Designing a minibinder against a putative Vibrio acetyltransferase

A tryptophan in a loop, beside a proline and a methionine, marks this site on a putative acetyltransferase from Vibrio. Nearby strands carry arginines and hydrophobic side chains. None of these binders has been made or assayed, so every structure and outcome is computed.

Target sequence: MNIVQLTWEQTVPVRQEVLWPGMPEDFCYVVGDEQAQHYGVEIDGELVTVASVFIDEDDETARIRKFATIVDHRHEGLGSALLEHILTDVQRFNVHYFWCISRESTVDFYKRFGLKIEDERFSKCGIHFYRMSCQLGGKEPYSSNGVTLHS

Starting binder, 84 residues: NLERRLKFMEKVAAKLAKKIPDLSIEEIIERVKEIFNPIEDEDEEFFFGAGGGDNEESEYELLRRFIEEQYGPEFAESFMEAAQ

Co-folded model of the target and the binder:
């Protein structure tokens, strides 16, 4: 398998197939896609898994969205490999909080990577969702590594 | 981006007006805005839950159910056709 960085346009075929089957690509657009970090997993040159990470440097947060795997490649550990890569890669940004909205059925998946439930369960259309998050890096301010005794 | 979303909503509303001449254009516009409102709210993206790459139910299916619940099955069918 090969983990790749993508443009948002390159995610659209998988987003469309998995999330919006039979609908025009207009449904696949996400506000902020042009500035987000997009990742994929290739198997034999075929893109089979995608995810997008939206960075808010003012709030110092990273949010993963549009995590999708084509049906034929599910349950092969591709999502795990991609999320592990993403959690390492996003640390190159000034972010300290990584979060998602998880369906109840995927809570245990995110827990394996150190995310925990932040908010009470909420539901819509009979589907239950959770906000899940983890801290990235240490809690110490970067300027406080002994040198920031000043400040 | 937001501008692209608004242009798409206008296109869908225009198609719906042709499909459902008995509804006023104002009612159609109001319904389209309500339908797309949950999609644009980052904290209320219940249709877009971040599954671990193993999504069982598509965002299409969740949106169709939402529209059926709010406006009935006939309007939901017309909306999904207009949005295709």
């Amino acid at each position: 398998m090969n983990i790749v960085q993508l443009t948002w346009e390159q995610t659209v075929p998988v987003r469309q197939e998995v999330l919006w089957p039979g609908m025009p690509e207009d449904f696949c657009y996400v506000v902020g896609d042009e500035q987000a970090q997009h990742y994929g997993v290739e198997i034999d040159g075929e893109l089979v898994t995608v995810a997008s990470v939206f960075i808010d440097e003012d709030d110092e947060t990273a949010r993963i969205r549009k995590f999708a795997t084509i049906v034929d490649h599910r349950h092969e550990g591709l999502g795990s490999a991609l999320l592990e890569h993403i959690l390492t890669d996003v640390q190159r940004f000034n972010v300290h909080y990584f979060w998602c909205i998880s369906r109840e059925s995927t809570v245990d998946f995110y827990k394996r990577f150190g995310l925990k439930i932040e908010d009470e369960r909420f539901s819509k259309c009979g589907i239950h969702f959770y906000r899940m998050s983890c801290q990235l890096g240490g809690k110490e301010p970067y300027s406080s590594n002994g040198v920031t005794l000043h400040s | 981006n937001l501008e692209r979303r608004l242009k798409f909503m206008e296109k869908v509303a225009a198609k719906l007006a042709k499909k459902i001449p008995d509804l006023s254009i104002e009612e159609i516009i109001e319904r389209v805005k309500e339908i797309f409102n949950p999609i644009e709210d980052e904290d209320e993206e219940f249709f877009f839950g971040a599954g671990g790459g193993d999504n069982e139910e598509s965002e299409y299916e969740l949106l169709r159910r939402f529209i059926e619940e709010q406006y009935g099955p006939e309007f939901a069918e017309s909306f999904m056709e207009a949005a295709q």

Each mutant is built on the incumbent, the best design so far, and compared with it. Residues belong to the binder unless marked as the target's.

What do E57H and R65E do? Predicted affinity stays about level. In its loop, H57 lies against target R103, replacing a backbone hydrogen bond to that residue. On helix 4, E65 gives up the arginine's hydrogen bond to the backbone of target C125. These bonds appear dispensable here, and the starting design remains the incumbent.

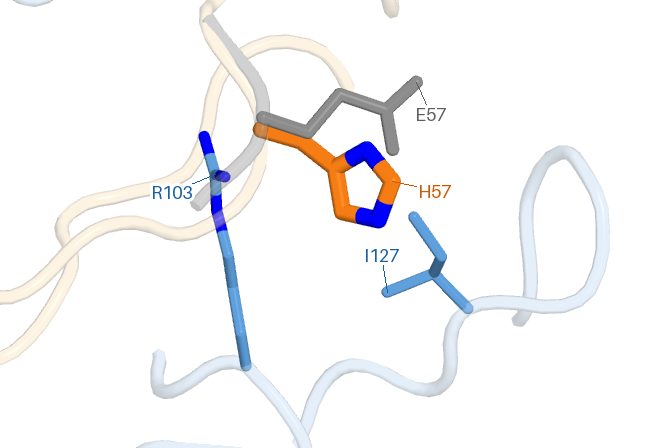
E57H near target R103 and I127, with the old side chain gray, the new one orange and target residues blue. Only one of the repeated predictions is pictured each time, with dashes for its possible hydrogen bonds; the text counts only contacts that most of the models share.

How does the binder respond to E45L and D54S? The modelled interaction is essentially unchanged. L45, on helix 3, forfeits salt bridges to target R63 and R65, while the small, polar S54 keeps touching target H75 and adds hydrogen bonds to it and target R74. Loss and gain may cancel. Neither substitution is kept.

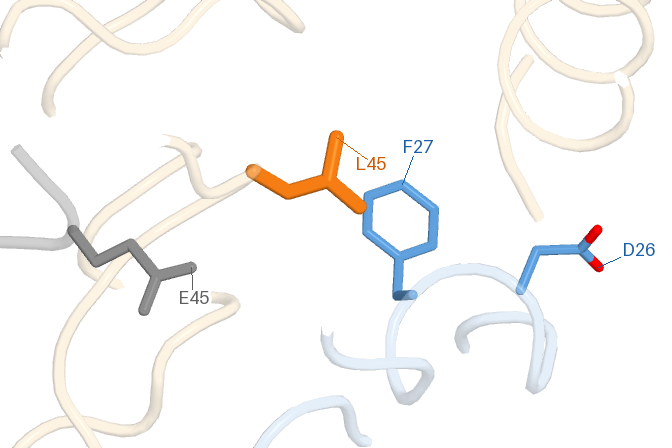
E45L with target D26 and F27, the old binder laid onto the new pose.

What about N1S with E45A? The pair is computed to be favorable and becomes the incumbent. The terminal residue only grazes the target before and after. A45 loses the same salt bridges as leucine did, and elsewhere E56 comes to rest on target R103. The glutamate at 45 seems unnecessary, but the contacts do not clearly explain the gain.

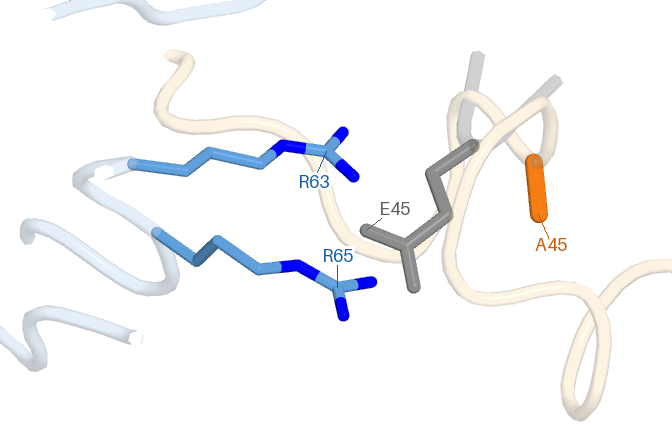
E45A with target R63 and R65.

Where do R5K and L62P lead? Predicted affinity falls sharply, and both are discarded. On helix 1, lysine fails to reproduce the arginine's hydrogen bonds to the backbone of target D26 and Y29. P62 presses on target I127, but proline lacks a backbone NH and may distort helix 4. Neighboring E56 and E57 also lose contacts with target R103.

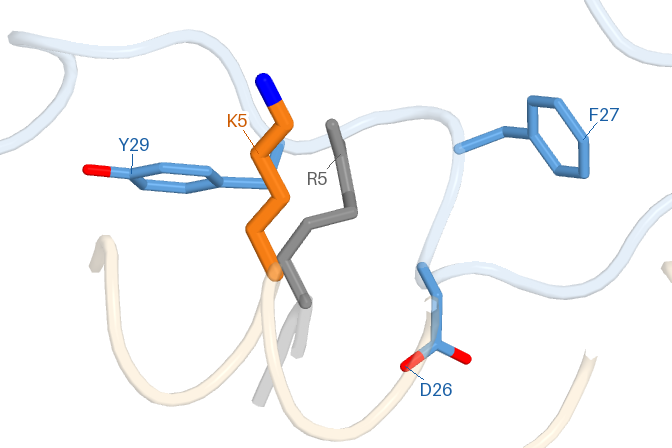
R5K with target D26, F27 and Y29.

What follows from E40Q and F48L? Predicted binding hardly moves, so the incumbent stays. Position 40, on helix 2, goes from brushing target V31 to having no stable partner. On helix 3, the phenylalanine's contact with target R65 gives way to a backbone hydrogen bond to target R63, possibly an even trade.

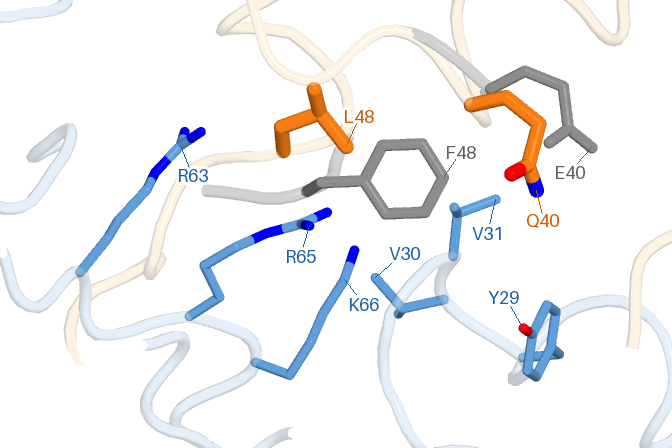
F48L and E40Q with target Y29, V31, R63, R65 and K66.

How do E57D, S58W and Y60F fare? The modelled interaction gets much weaker, and none is retained. D57 loses the backbone bond to target R103. Bulky W58 turns to target R103 and F129, leaving target L19 and P21. F60 keeps target M23 but loses target W20, P21 and a backbone bond to target L19. The start of helix 4 probably slips off the tryptophan loop.

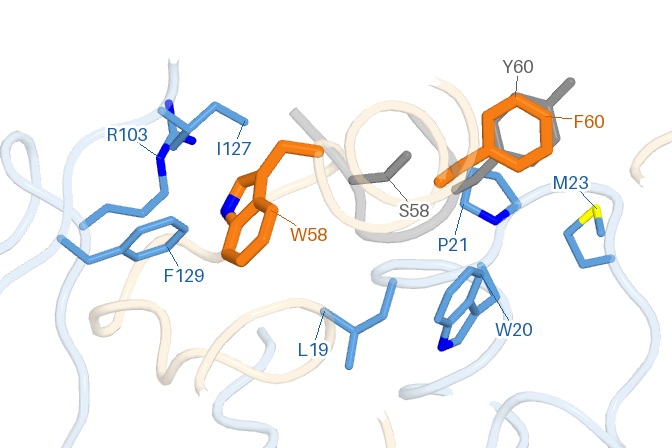
Y60F and S58W with target L19, W20, P21, M23, R103 and F129.

What is the effect of F8Q and E59D? The pair is computed to be roughly neutral and is not adopted. On helix 1, Q8 keeps only target F27, whereas the aromatic ring also covered target P24 and D26. On helix 4, D59 preserves the contacts with target L19 and W20 and the salt bridge to target K66, suggesting that a shorter acid suffices.

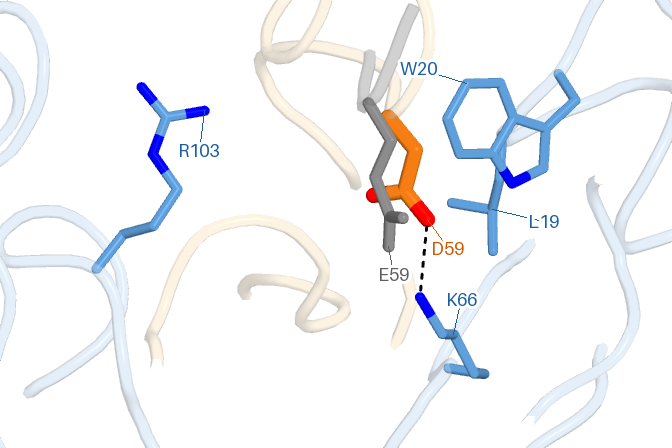
E59D with target L19, W20, K66 and R103.

What happens with R4W, L62Y and R65Y? Predicted affinity drops steeply, leaving the incumbent in place. W4 settles against target W8, E25 and D26, which arginine only skimmed, and Y62 gains a hydrogen bond to target R103. However, Y65 loses the bond to the backbone of target C125, and E56 loses its salt bridge to target R103. The large rings may displace better interactions, though no single cause is evident.

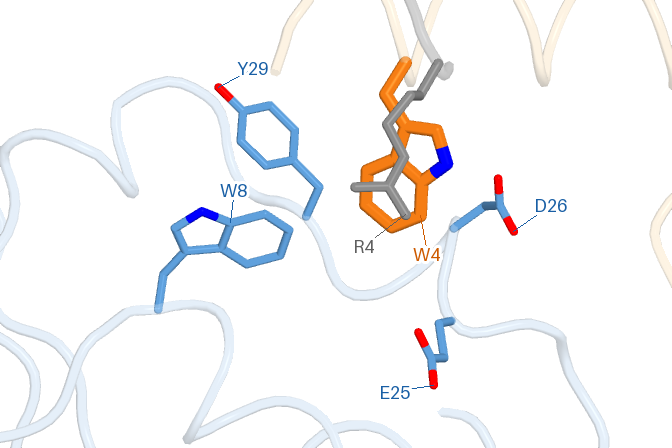
R4W with target W8, E25, D26 and Y29.

What comes of E44G and G53A? The modelled interaction gets stronger, and both are carried forward. Position 44, on helix 3, has no lasting target contact either way. In the glycine-rich loop, A53 makes a backbone hydrogen bond to target T69, which glycine only approached. A methyl group may steady the loop, though the substitutions are not tested separately.

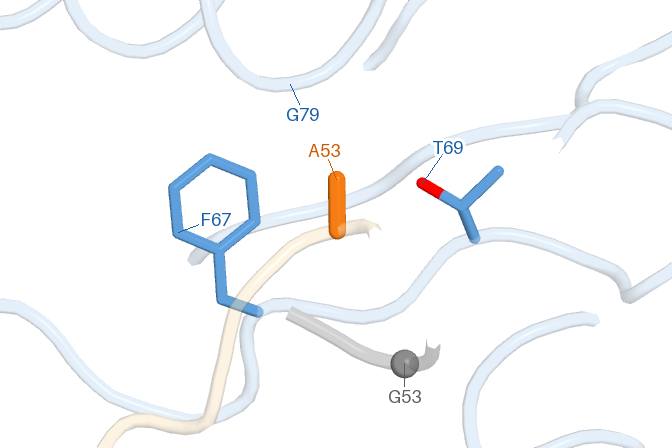
G53A with target F67, T69 and G79, the old binder laid onto the new pose.

How do E42D, F48L and G52R compare with this incumbent? Together they are computed to be unfavorable and are dropped. D42 gains a salt bridge to target R65, but L48 and R52 make only glancing contacts, and the binder shifts. A50 loses its contact with target I64 and its backbone bonds to target F67 and I101. Arginine may be too large for a loop lying this close to the target.

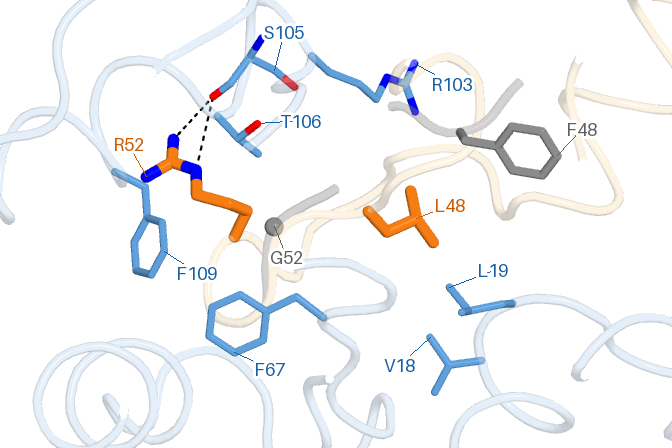
F48L and G52R with target V18, L19, F67, R103 and T106, the old binder laid onto the new pose.

What do E40Q, F46V and G51E bring? Predicted affinity falls, so the incumbent stands. Q40 gives up the salt bridges that glutamate now makes to target R63 and R65. On helix 3, V46 trades target C125 and I127 for target F129. E51 reaches target R65, K66 and T106, but glycine's backbone bond to target Y110 is gone, and A50 parts from target I64 and I101. The added side chain plausibly unseats the loop.

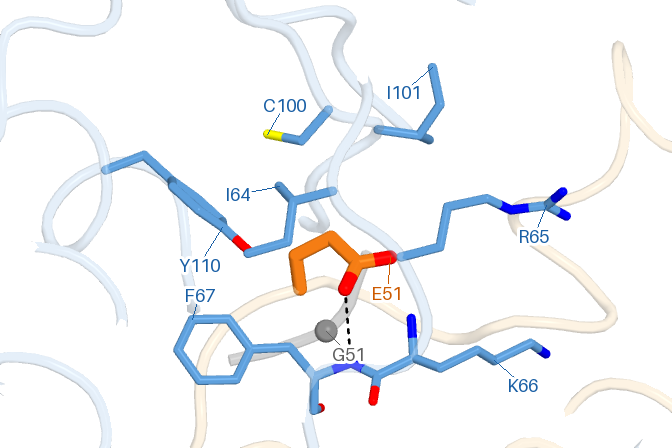
G51E with target I64, R65, K66, I101 and Y110.

What results from E56V and A83L? The modelled interaction becomes far weaker, and the mutant is set aside. Loop residue 56, without a steady partner as glutamate, gains a backbone bond to target R74. On helix 5, L83 adds target M23 to alanine's contact with target F27, while F8 loses target P24 and D26. Crowding is possible, but the contacts hardly account for so large a loss.

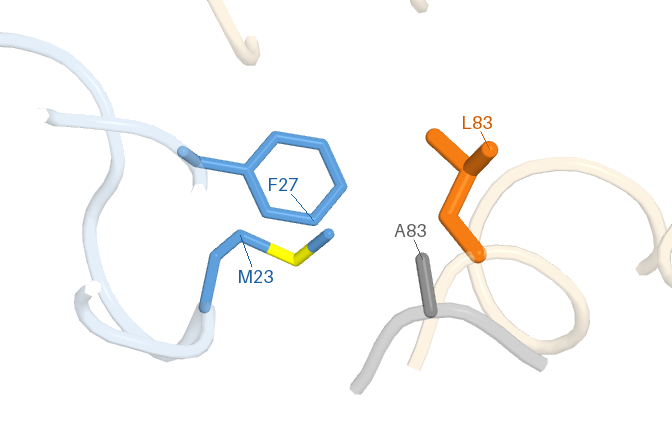
A83L with target M23 and F27.

How does the design take D43Y, A45K and A53W? Predicted binding weakens, and none is kept. Two previously unengaged helix 3 positions find partners: Y43 meets target F122, and the K45 backbone bonds to target R63. W53 lies against target F67, T106 and F109 instead of bonding to target T69. The binder shifts and A50 again loses its backbone bonds, suggesting that tryptophan overfills a space that accommodates alanine.

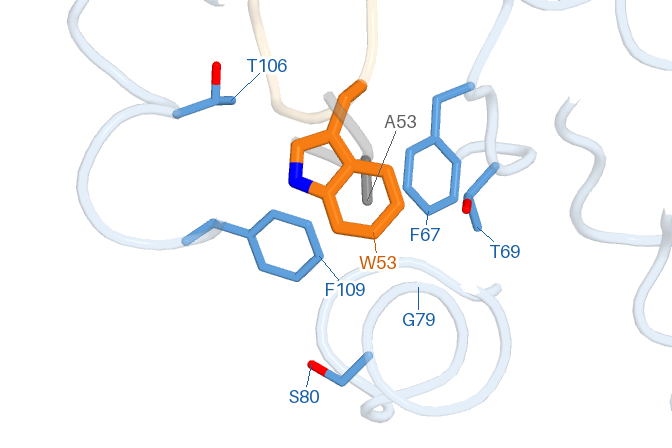
A53W with target F67, T69, T106 and F109, the old binder laid onto the new pose.

What do E40Q, F46A and M80F change? Predicted affinity rises, and all three join the incumbent. Q40 exchanges the salt bridges for contact with target V31. A46 sits on target I101 instead of target C125 and I127, and F80, on helix 5, keeps methionine's contact with target M23. Elsewhere, I39 meets target W20 and F27, and F47 meets target K124. Better hydrophobic packing may explain the gain, but E40Q also occurs in neutral and unfavorable mutants, so credit belongs to the combination.

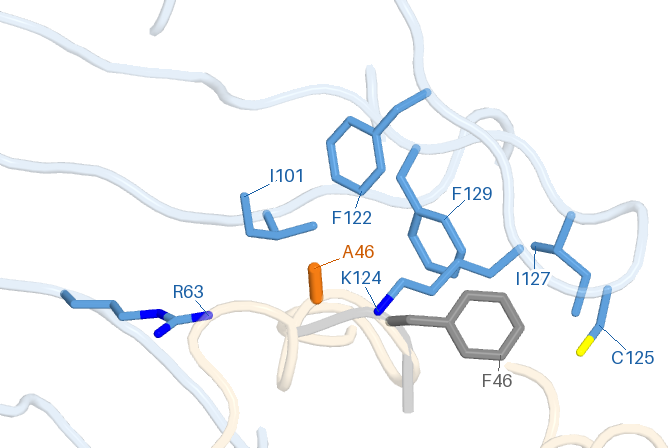
F46A with target I101, K124, C125, I127 and F129.

What follows I39Q and F48L? This pair is computed to be unfavorable and is not kept. On helix 2, polar Q39 abandons the aromatic rings of target W20 and F27. L48 moves to target R65 and I101, losing target W20 and a backbone bond to target R103, while A50 loses target I64 and K66. Since an earlier F48L mutant was neutral, any cost of leucine probably depends on its surroundings.

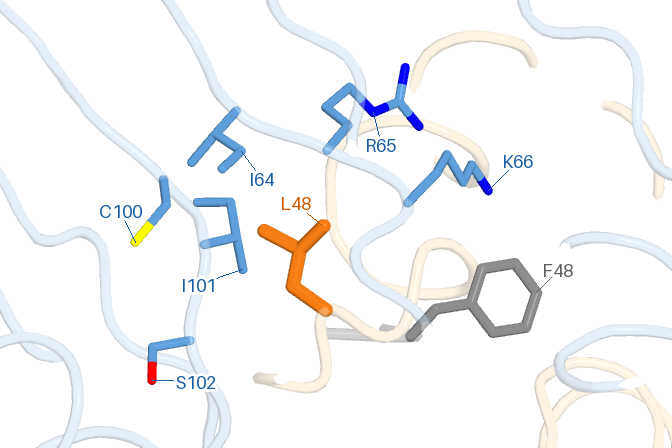
F48L with target I64, R65, K66 and I101, the old binder laid onto the new pose.

Where do G52V and E59Y leave the design? Predicted affinity falls drastically, and the incumbent is retained. The mutant has no reliable placement on the target, so its contacts are unknown. Branched valine may strain the glycine-rich loop near target F67. Tyrosine, unlike aspartate, cannot preserve the salt bridge to target K66 and may crowd target L19 and W20.

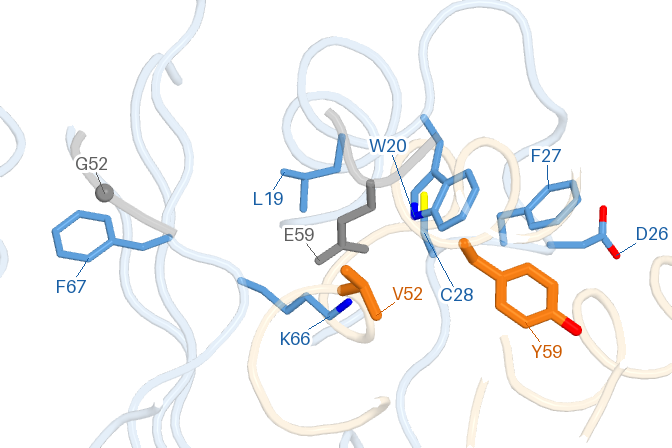
E59Y and G52V with target L19, W20, K66 and F67, the mutant laid onto the earlier pose.

The best design carries N1S, E40Q, E44G, E45A, F46A, G53A and M80F. It is predicted to bind far better than the start, with a confidently modelled interface.

Final sequence: SLERRLKFMEKVAAKLAKKIPDLSIEEIIERVKEIFNPIQDEDGAAFFGAGGADNEESEYELLRRFIEEQYGPEFAESFFEAAQ

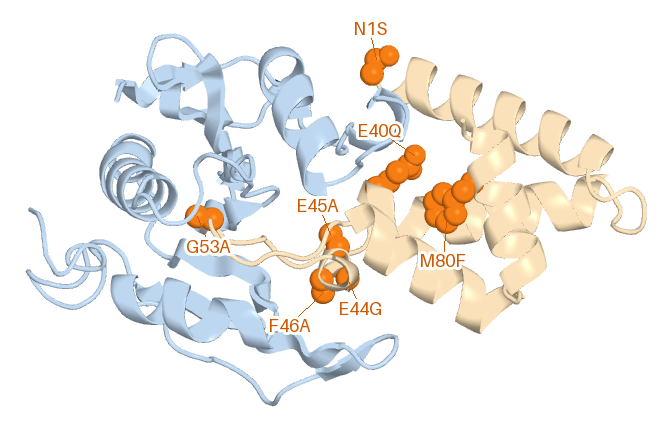
The final complex, with the target pale blue, the binder pale orange and side chains that differ from the start as orange spheres.

The predictions favor hydrophobic cover for target W20, M23 and F27, supplied by I39, F48, Y60, L63, F80 and a small A83. They favor S58 and Y60 against the target's tryptophan loop, with an acid at 59 facing target K66 and backbone bonds from 59 and 60 to target L19. At the edges, R5 bonds to the backbone of target Y29, and E56 and E57 pair with target R103.

The predictions also favor small residues from 50 to 53, allowing backbone bonds to target K66, F67, T69, I101 and Y110. Salt bridges to target R63 and R65 appear optional. The changes to avoid, judging from combined substitutions, are bulk in that loop or at 58, a polar residue at 39, proline in helix 4, and added contacts that displace A50.